A phenylalanine on a helix near the N-terminus is the landmark of this site, with both chains of the starting antibody Fv packed around it. The target is a DUF2577 family protein from Eubacteriales, possibly a single domain of it.

Target: MEDNPYSSFWQAIRQEIAEQRIPANVTGTVTSAAPLKIKMGNIELDQNDVKVNALLRGDDALRLGDTVLMTPRGDQQLFYVLCKVVGA

Starting Fv: VH: QVQLVESGPEMRKPGESLKISCKTSGYTFTDSKLAWVRQLPGKGLQWMGIIDPGDSDTRYHPSVQGHVTMSTDSSLTTAYLQWSSLKASDTGIYYCARNGPSFPTNFTIHSWGQGTLVTVSS VL: DIQLTQSPDSLAVSLGERATINCKSSQSLLQSFFNLNGLAWYQHKSGQPPKLLFFWAYIRASGVSDRFSGSGSGTDFTLTIDNLQAEDVALYYCQHAFSFPLNFGQGTKLEIK

In silico complex, binder last:
Amino acid sequence: MEDNPYSSFWQAIRQEIAEQRIPANVTGTVTSAAPLKIKMGNIELDQNDVKVNALLRGDDALRLGDTVLMTPRGDQQLFYVLCKVVGA
Amino acid sequence: QVQLVESGPEMRKPGESLKISCKTSGYTFTDSKLAWVRQLPGKGLQWMGIIDPGDSDTRYHPSVQGHVTMSTDSSLTTAYLQWSSLKASDTGIYYCARNGPSFPTNFTIHSWGQGTLVTVSS
Amino acid sequence: DIQLTQSPDSLAVSLGERATINCKSSQSLLQSFFNLNGLAWYQHKSGQPPKLLFFWAYIRASGVSDRFSGSGSGTDFTLTIDNLQAEDVALYYCQHAFSFPLNFGQGTKLEIK
Repeated sequence: MEDNPYSSFWQAIRQEIAEQRIPANVTGTVTSAAPLKIKMGNIELDQNDVKVNALLRGDDALRLGDTVLMTPRGDQQLFYVLCKVVGA
Repeated sequence: QVQLVESGPEMRKPGESLKISCKTSGYTFTDSKLAWVRQLPGKGLQWMGIIDPGDSDTRYHPSVQGHVTMSTDSSLTTAYLQWSSLKASDTGIYYCARNGPSFPTNFTIHSWGQGTLVTVSS
Repeated sequence: DIQLTQSPDSLAVSLGERATINCKSSQSLLQSFFNLNGLAWYQHKSGQPPKLLFFWAYIRASGVSDRFSGSGSGTDFTLTIDNLQAEDVALYYCQHAFSFPLNFGQGTKLEIK
């Protein structure tokens, strides 16, 4: 039985979350707005790796240097970018 | 089907220039980064660097920085590795290598060319 | 720069036995965001280009036999081949995917005893 490497990776992530070894949400930093690139630690995500909250447009669009909160969606093999986060 | 077809073997003398190529097919050229990996005589695999054909962002291993140039031509779906002045120590096999197209595979090599033998001797 | 040191440089193992190859990193490869390590293993048989066996230390690539397994965390990683077969004769390399440059280990030659 042949494993799909993408599915195996995302199953590992779901297991780490389910066992509470990592949080369900992660943060990233926007390193390019066009084309979109987001960095989580040493990991770089591009536009094929994310879906962005539709409200993050116009004045609220993602910009270089923004910190974002994301949630992994293993069922879709990507991350949802939920919101920007800033200091209060 | 993904294919990486490298140019044929090369014979050169020290000080000569050389440009070898890697023609890709079976995927969208700008979706995957391309690496070059060499194997020198009696040595293991050495990562030489990586280029993103989408924006030409290029990272070299320090040991080859300034000695080689990586480039791409998107209209030809081809990557290039180029020397302006070869050394005898450049003799070896040079593989072009396709990284996975997206996270989590985008920094591991999933497709390889057949290798180009480069021989540099007096 | 992160350096990878494999051990042993070569080993000979009898058919049907277990082969164990170690890879040691000069720095931790743990990506804490996922609690997973950015390390890959490759098999390089004579006359063929290399083949990916594992990435993220233990995630199996397509077409890789269940006899192979990857393990380890932080700085110490292991590739294990159970029930060794003649077709497993090859050079084996670890490579990290943590930060540029993405160095390989020096390689381990596996032979049949």

Numbering is sequential along each chain, and residues without a VH or VL label belong to the target. That landmark, Phe9, forms a hydrophobic surface with Ile13, Met40 and Ile43, flanked by charged Glu16, Lys37 and Glu44. Each round is compared with the reference, the best design so far. The structures and binding effects, however plausible, are computed rather than measured.

## Round 1: CDR-H3 and CDR-L2

According to the model, VH S102I + VL Y58D decreases binding. VH Ser102 hydrogen-bonds to Tyr6, which isoleucine's side chain cannot do, while VL Tyr58 only grazes Ala12. The variant cannot be placed reliably, and either substitution could be responsible.

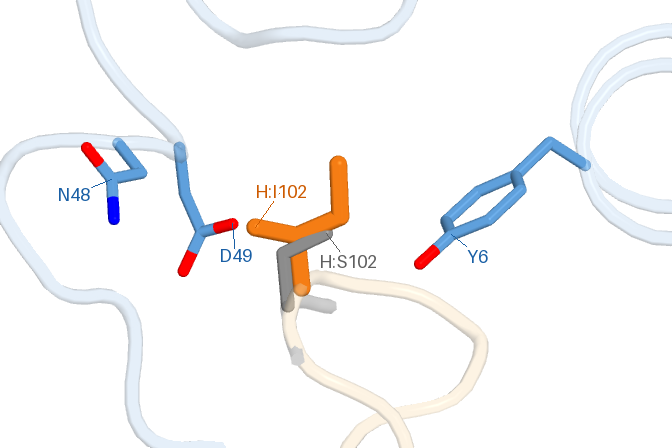
VH S102I overlaid on the reference pose near Tyr6, Asn48 and Asp49, with the old side chain gray, the new orange and target residues blue. Only one of the repeated predictions is pictured each time, with dashes for its possible hydrogen bonds; a bond that most other predictions lack is treated as absent in the text.

## Round 2: CDR-L1

With VL Q31R installed, the Fv is predicted to be an inferior binder. VL Gln31 packs against Ile43, and a longer, charged side chain may suit that hydrophobic neighbor poorly, though no dependable pose shows this.

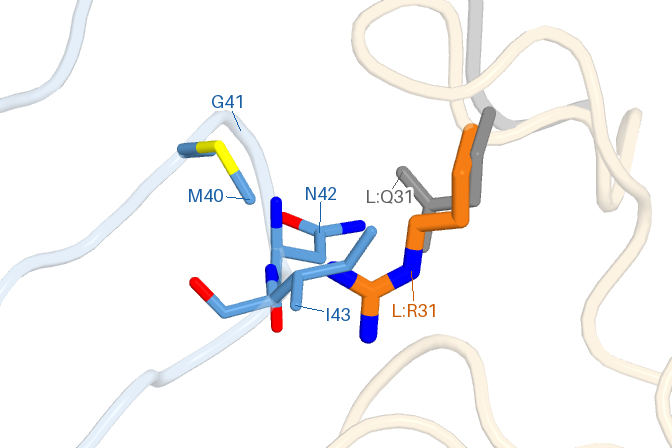
VL Q31R overlaid on the reference pose near Asn42 and Ile43.

## Round 3: Three aromatics

After VH D31F + VH P104Y + VL N35F, the modelled interface is less stable. VH Asp31 merely brushes Asn48, but VH Pro104 fits against Tyr6 and Phe9, and VL Asn35 hydrogen-bonds to Glu16. Crowding or the loss of that bond might explain why the pose becomes uncertain.

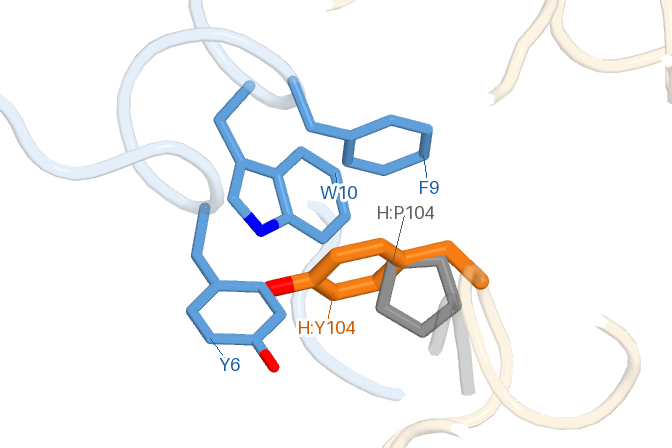
VH P104Y with Tyr6, Phe9 and Trp10.

## Round 4: CDR-H3

The VH S102R variant is predicted to engage the target more strongly, and becomes the reference. The serine's hydrogen bond to Tyr6 gives way to packing, plausibly because arginine's long stem can lie against the ring. VL Phe98 loses its contact with Asn42.

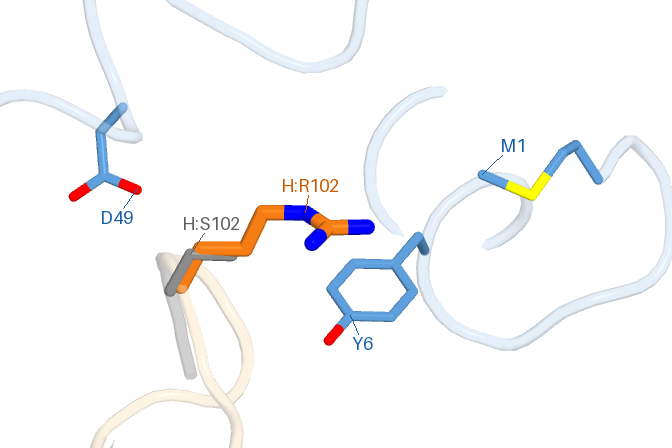
VH S102R with Met1, Tyr6 and Asp49.

## Round 5: CDR-L1

The Fv with VL S32I underperforms the reference in predicted binding. Serine and isoleucine both just skim Ile22, and VL Phe33 gains packing on Gly41, so the contacts do not explain the decline.

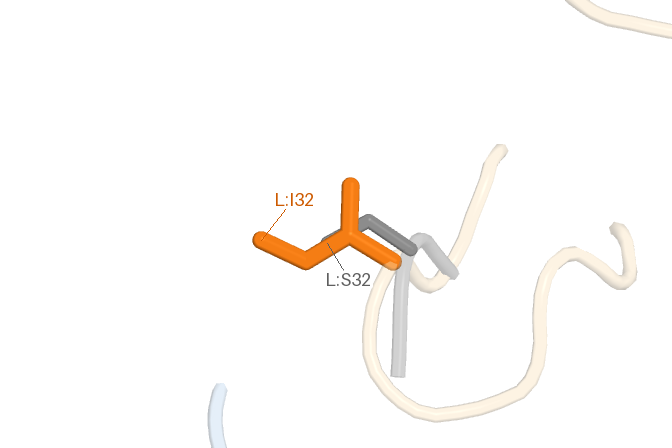
Close-up of VL S32I, with no target residue near enough to draw.

## Round 6: Three loops

VH P104G + VL F33D + VL I59V seems, in the model, to hurt binding badly, leaving no credible pose. In the reference, VH Pro104 covers Tyr6 and Phe9, VL Phe33 covers Val26 and Met40, and VL Ile59 covers Pro5 and Ser8. Every substitution removes nonpolar surface, a likely shared cost.

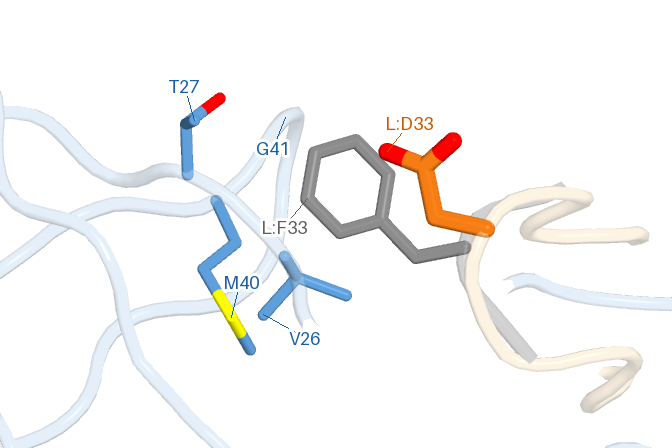
VL F33D overlaid on the reference pose near Val26 and Met40.

## Round 7: CDR-H1

According to the model, VH D31E decreases binding. The longer acid is as marginal to Asn48 as the shorter one, and VH Asp55 gains packing on Pro35. Neither accounts for the result.

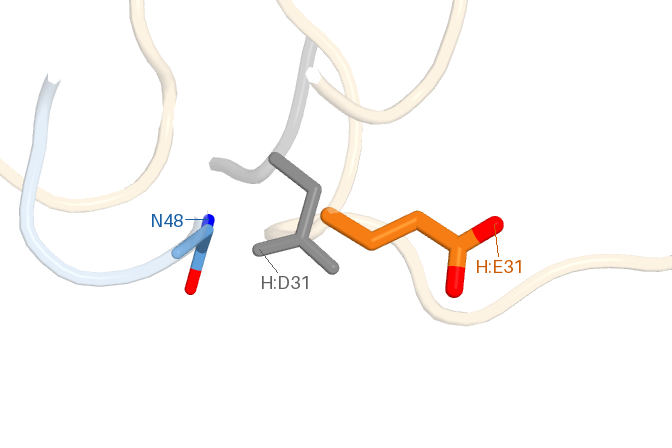
VH D31E beside Asn48.

## Round 8: Two tyrosines

With VH R102Y + VL F34Y, the Fv is expected to be a far inferior binder, and its placement is unresolved. VH Arg102 rests on Tyr6, and VL Phe34 sits among Ile13, Met40, Ile43 and Phe79. Burying a hydroxyl there could be costly, but losing the arginine may matter too.

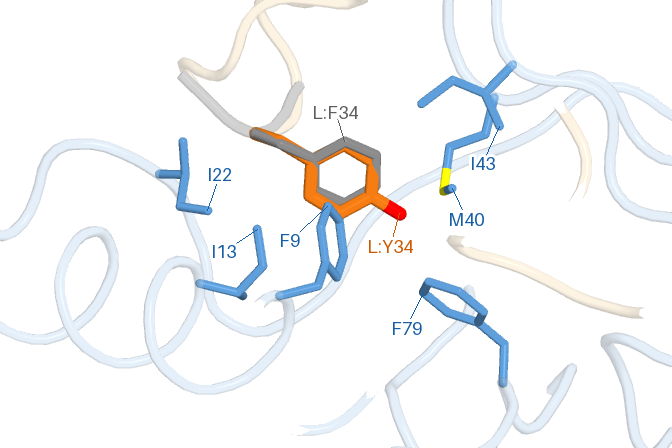
VL F34Y among Ile13, Met40, Ile43 and Phe79.

## Round 9: CDR-H3

After VH P101G + VH R102S + VH P104L, the predicted interface is much less stable, with no settled pose. VH Pro101 hardly reaches Tyr6 and Asn48, whereas VH Arg102 and VH Pro104 pack directly on Tyr6. Besides undoing round 4, this removes two prolines that probably hold the loop in shape.

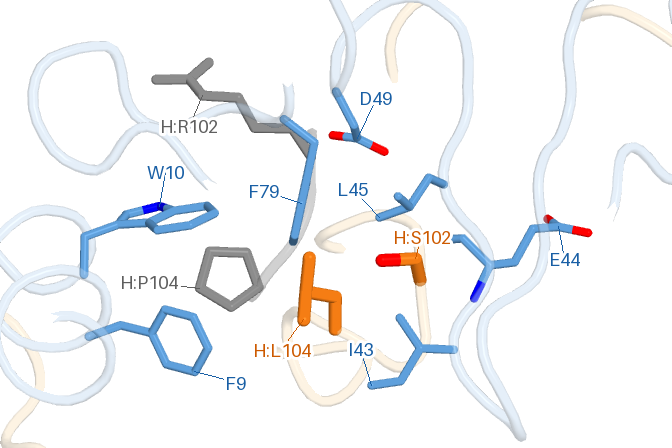
VH P104L and VH R102S overlaid on the reference pose near Phe9, Trp10 and Asp49.

## Round 10: CDR-H1 and around CDR-L2

The VH K33A + VL F55L + VL Y58I variant is predicted to engage far more weakly. Alanine cannot keep VH Lys33's salt bridge to Glu44, framework VL Phe55 shrinks where it meets Pro5, and VL Tyr58 is peripheral, near Ala12. No trustworthy pose emerges, and the effects cannot be separated.

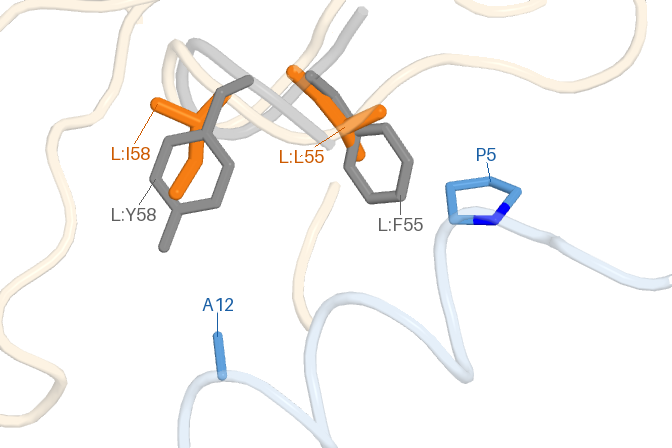
VL F55L and VL Y58I with Pro5 and Ala12.

## Round 11: CDR-H3

The Fv with VH F103L falls far short of the reference in predicted binding. VH Phe103 nestles among Phe9, Trp10, Ile43, Leu45, Asp49 and Phe79, its backbone hydrogen-bonded to Asp49. Leucine yields no convincing pose, suggesting that this pocket needs the ring's size and flat shape as well as its hydrophobicity.

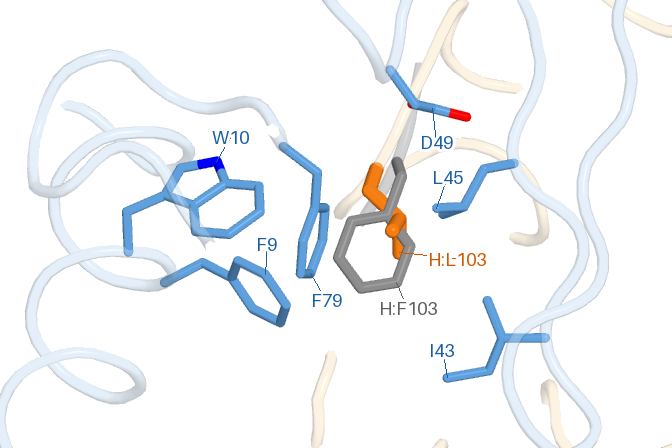
VH F103L among Phe9, Trp10, Ile43, Leu45 and Phe79.

## Round 12: CDR-L1 and CDR-L2

VL N35R + VL A61V + VL S62N seems to hurt modelled binding severely. VL Ala61 and VL Ser62 lie at the fringe, by Pro5, while VL Asn35 hydrogen-bonds to Glu16. Arginine could in principle pair with that acid, but this combination finds no well-defined pose.

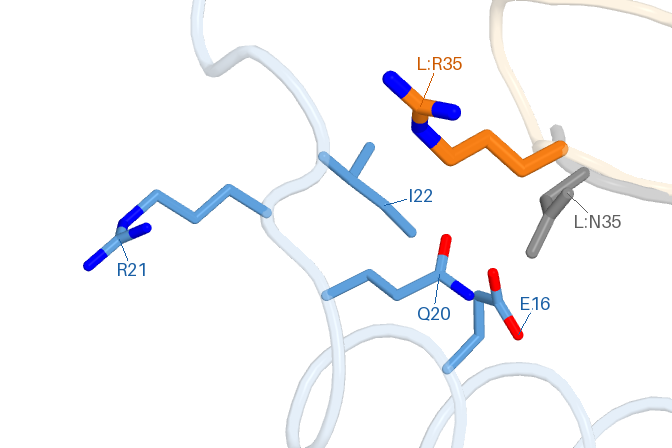
VL N35R with Glu16, Gln20 and Arg21.

## Round 13: CDR-L2 and CDR-L3

According to the model, VL A61Q + VL A97H increases binding, and both are carried forward. VL residue 61 still only grazes Pro5, and VL residue 97 has no steady contact before or after, so the benefit may be indirect. Across the interface, VH Arg59 replaces VH Lys33 as Glu44's salt-bridge partner, VH Asp57 pairs with Lys37, and VH Asp55 packs on Pro35.

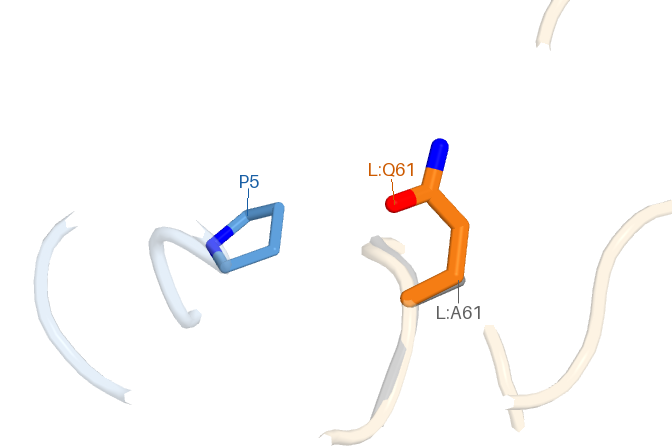
VL A61Q beside Pro5.

## Round 14: CDR-H2 and CDR-L1

With VH D57Q + VL N35W, the Fv is predicted to be a poorer binder. The salt bridge from VH Asp57 to Lys37 becomes a neutral hydrogen bond. VL Trp35 packs on Glu16 and Arg21 but loses the asparagine's hydrogen bond. The added packing apparently does not repay these polar losses.

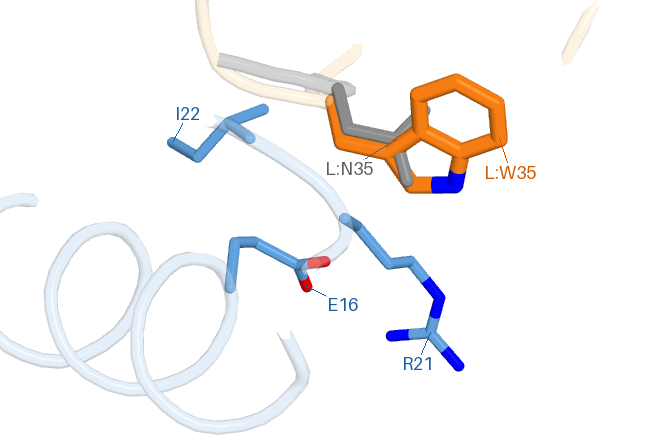
VL N35W with Glu16, Arg21 and Ile22.

## Round 15: CDR-H2 and CDR-L1

After VH D52Q + VL F33T + VL F34L, the computed interface is more stable, making this the reference. VL Thr33 keeps Val26 and Met40, and VL Leu34 keeps Ile13, Met40 and Ile43 while releasing Phe79. VH Gln52 gives up the salt bridge to Lys37, which other aspartates still serve.

The smaller side chains may let VL settle closer, since VL Gln31 now packs on Asn42 and VL Trp56 on Ile43, though no substitution can take sole credit. Meanwhile, VH Asp55 leaves Pro35 and VH Asp57 nears the like-charged Glu44.

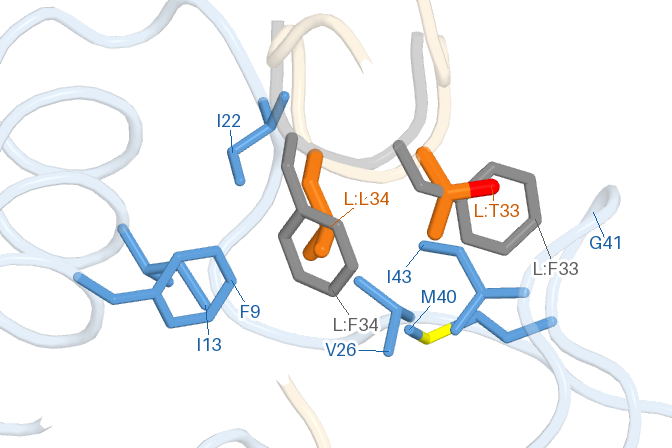
VL F34L and VL F33T with Ile13, Val26, Met40 and Ile43.

## Round 16: Three loops

The VH R59K + VH F107L + VL T33V variant is predicted to engage about as strongly as the reference, which stays. VL Val33 packs on Val26 and Met40 just as threonine does. Glu44 loses its salt bridge from VH Arg59, packing from VH Phe107 and backbone hydrogen bond from VH Asn106. Why this costs so little is unclear.

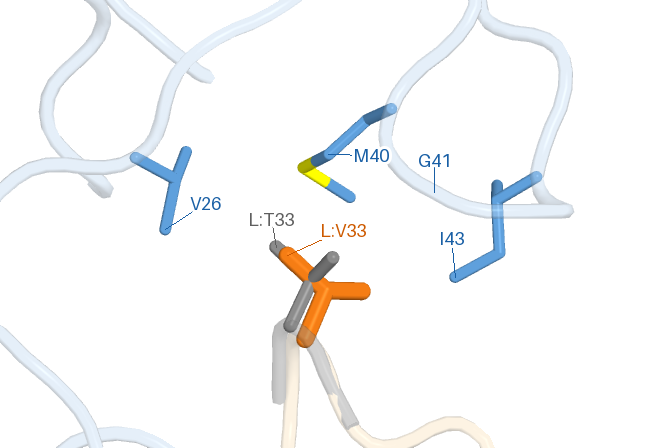
VL T33V with Val26 and Met40.

## Round 17: CDR-H2

The Fv with VH D55H underperforms the reference in predicted binding. The aspartate forms a salt bridge with Lys37, whereas histidine makes no lasting contact. VH Arg59 and VH Phe107 also let go of Glu44, so this charge pair may help position its neighbors.

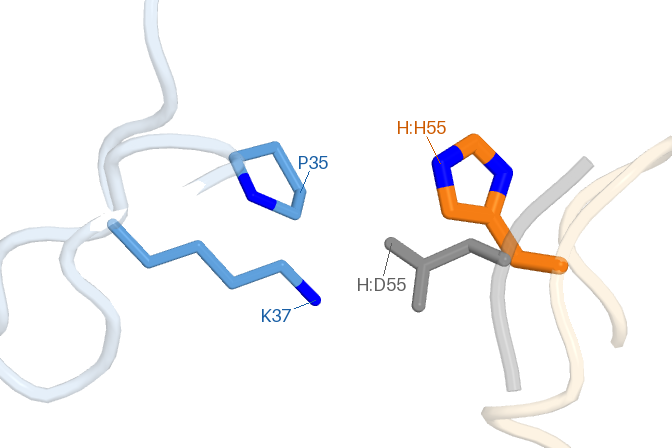
VH D55H with Pro35 and Lys37.

## Round 18: CDR-H3 and CDR-L1

VH R102W + VL T33H seems to hurt predicted binding greatly. VH Trp102 still packs on Tyr6 but lacks the hydrogen bond that the arginine by now makes to Gln77. VL His33 keeps Met40 and loses Val26. Either loss could contribute.

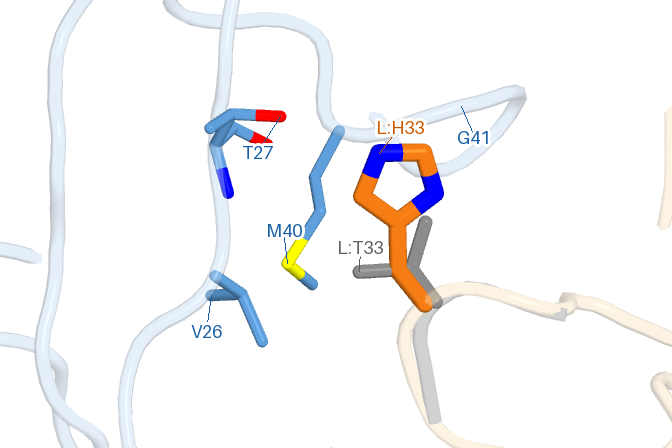
VL T33H with Val26, Thr27 and Met40.

## The resulting design

The best design comes from round 15 and carries VH D52Q + VH S102R + VL F33T + VL F34L + VL A61Q + VL A97H. It is predicted to bind far better than the start, with moderate confidence in the interface.

Final Fv: VH: QVQLVESGPEMRKPGESLKISCKTSGYTFTDSKLAWVRQLPGKGLQWMGIIQPGDSDTRYHPSVQGHVTMSTDSSLTTAYLQWSSLKASDTGIYYCARNGPRFPTNFTIHSWGQGTLVTVSS VL: DIQLTQSPDSLAVSLGERATINCKSSQSLLQSTLNLNGLAWYQHKSGQPPKLLFFWAYIRQSGVSDRFSGSGSGTDFTLTIDNLQAEDVALYYCQHHFSFPLNFGQGTKLEIK

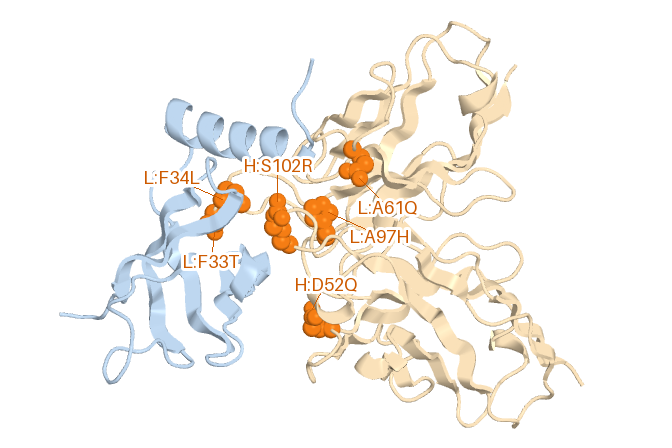
The final complex, with the target pale blue, the Fv pale orange and side chains that differ from the start as orange spheres.

The predictions favor phenylalanine at VH 103, filling the pocket by Phe9 and Trp10, with VH Pro104 beside it and VH Arg102 spanning Tyr6 and Gln77. On the Met40 patch, compact side chains suffice: threonine or perhaps valine at VL 33, and leucine at VL 34. Around the edge, they favor VH Asp55 and VH Asp57 facing Lys37, and VL Asn35 bonding to Glu16. Pairing with Glu44 looks more negotiable.

Single substitutions argue against leucine at VH 103, histidine at VH 55, arginine at VL 31, and larger residues at the peripheral VH 31 and VL 32. Combined substitutions caution, less firmly, against aromatics at VH 102, bulk at VL 35 and replacing the CDR-H3 prolines.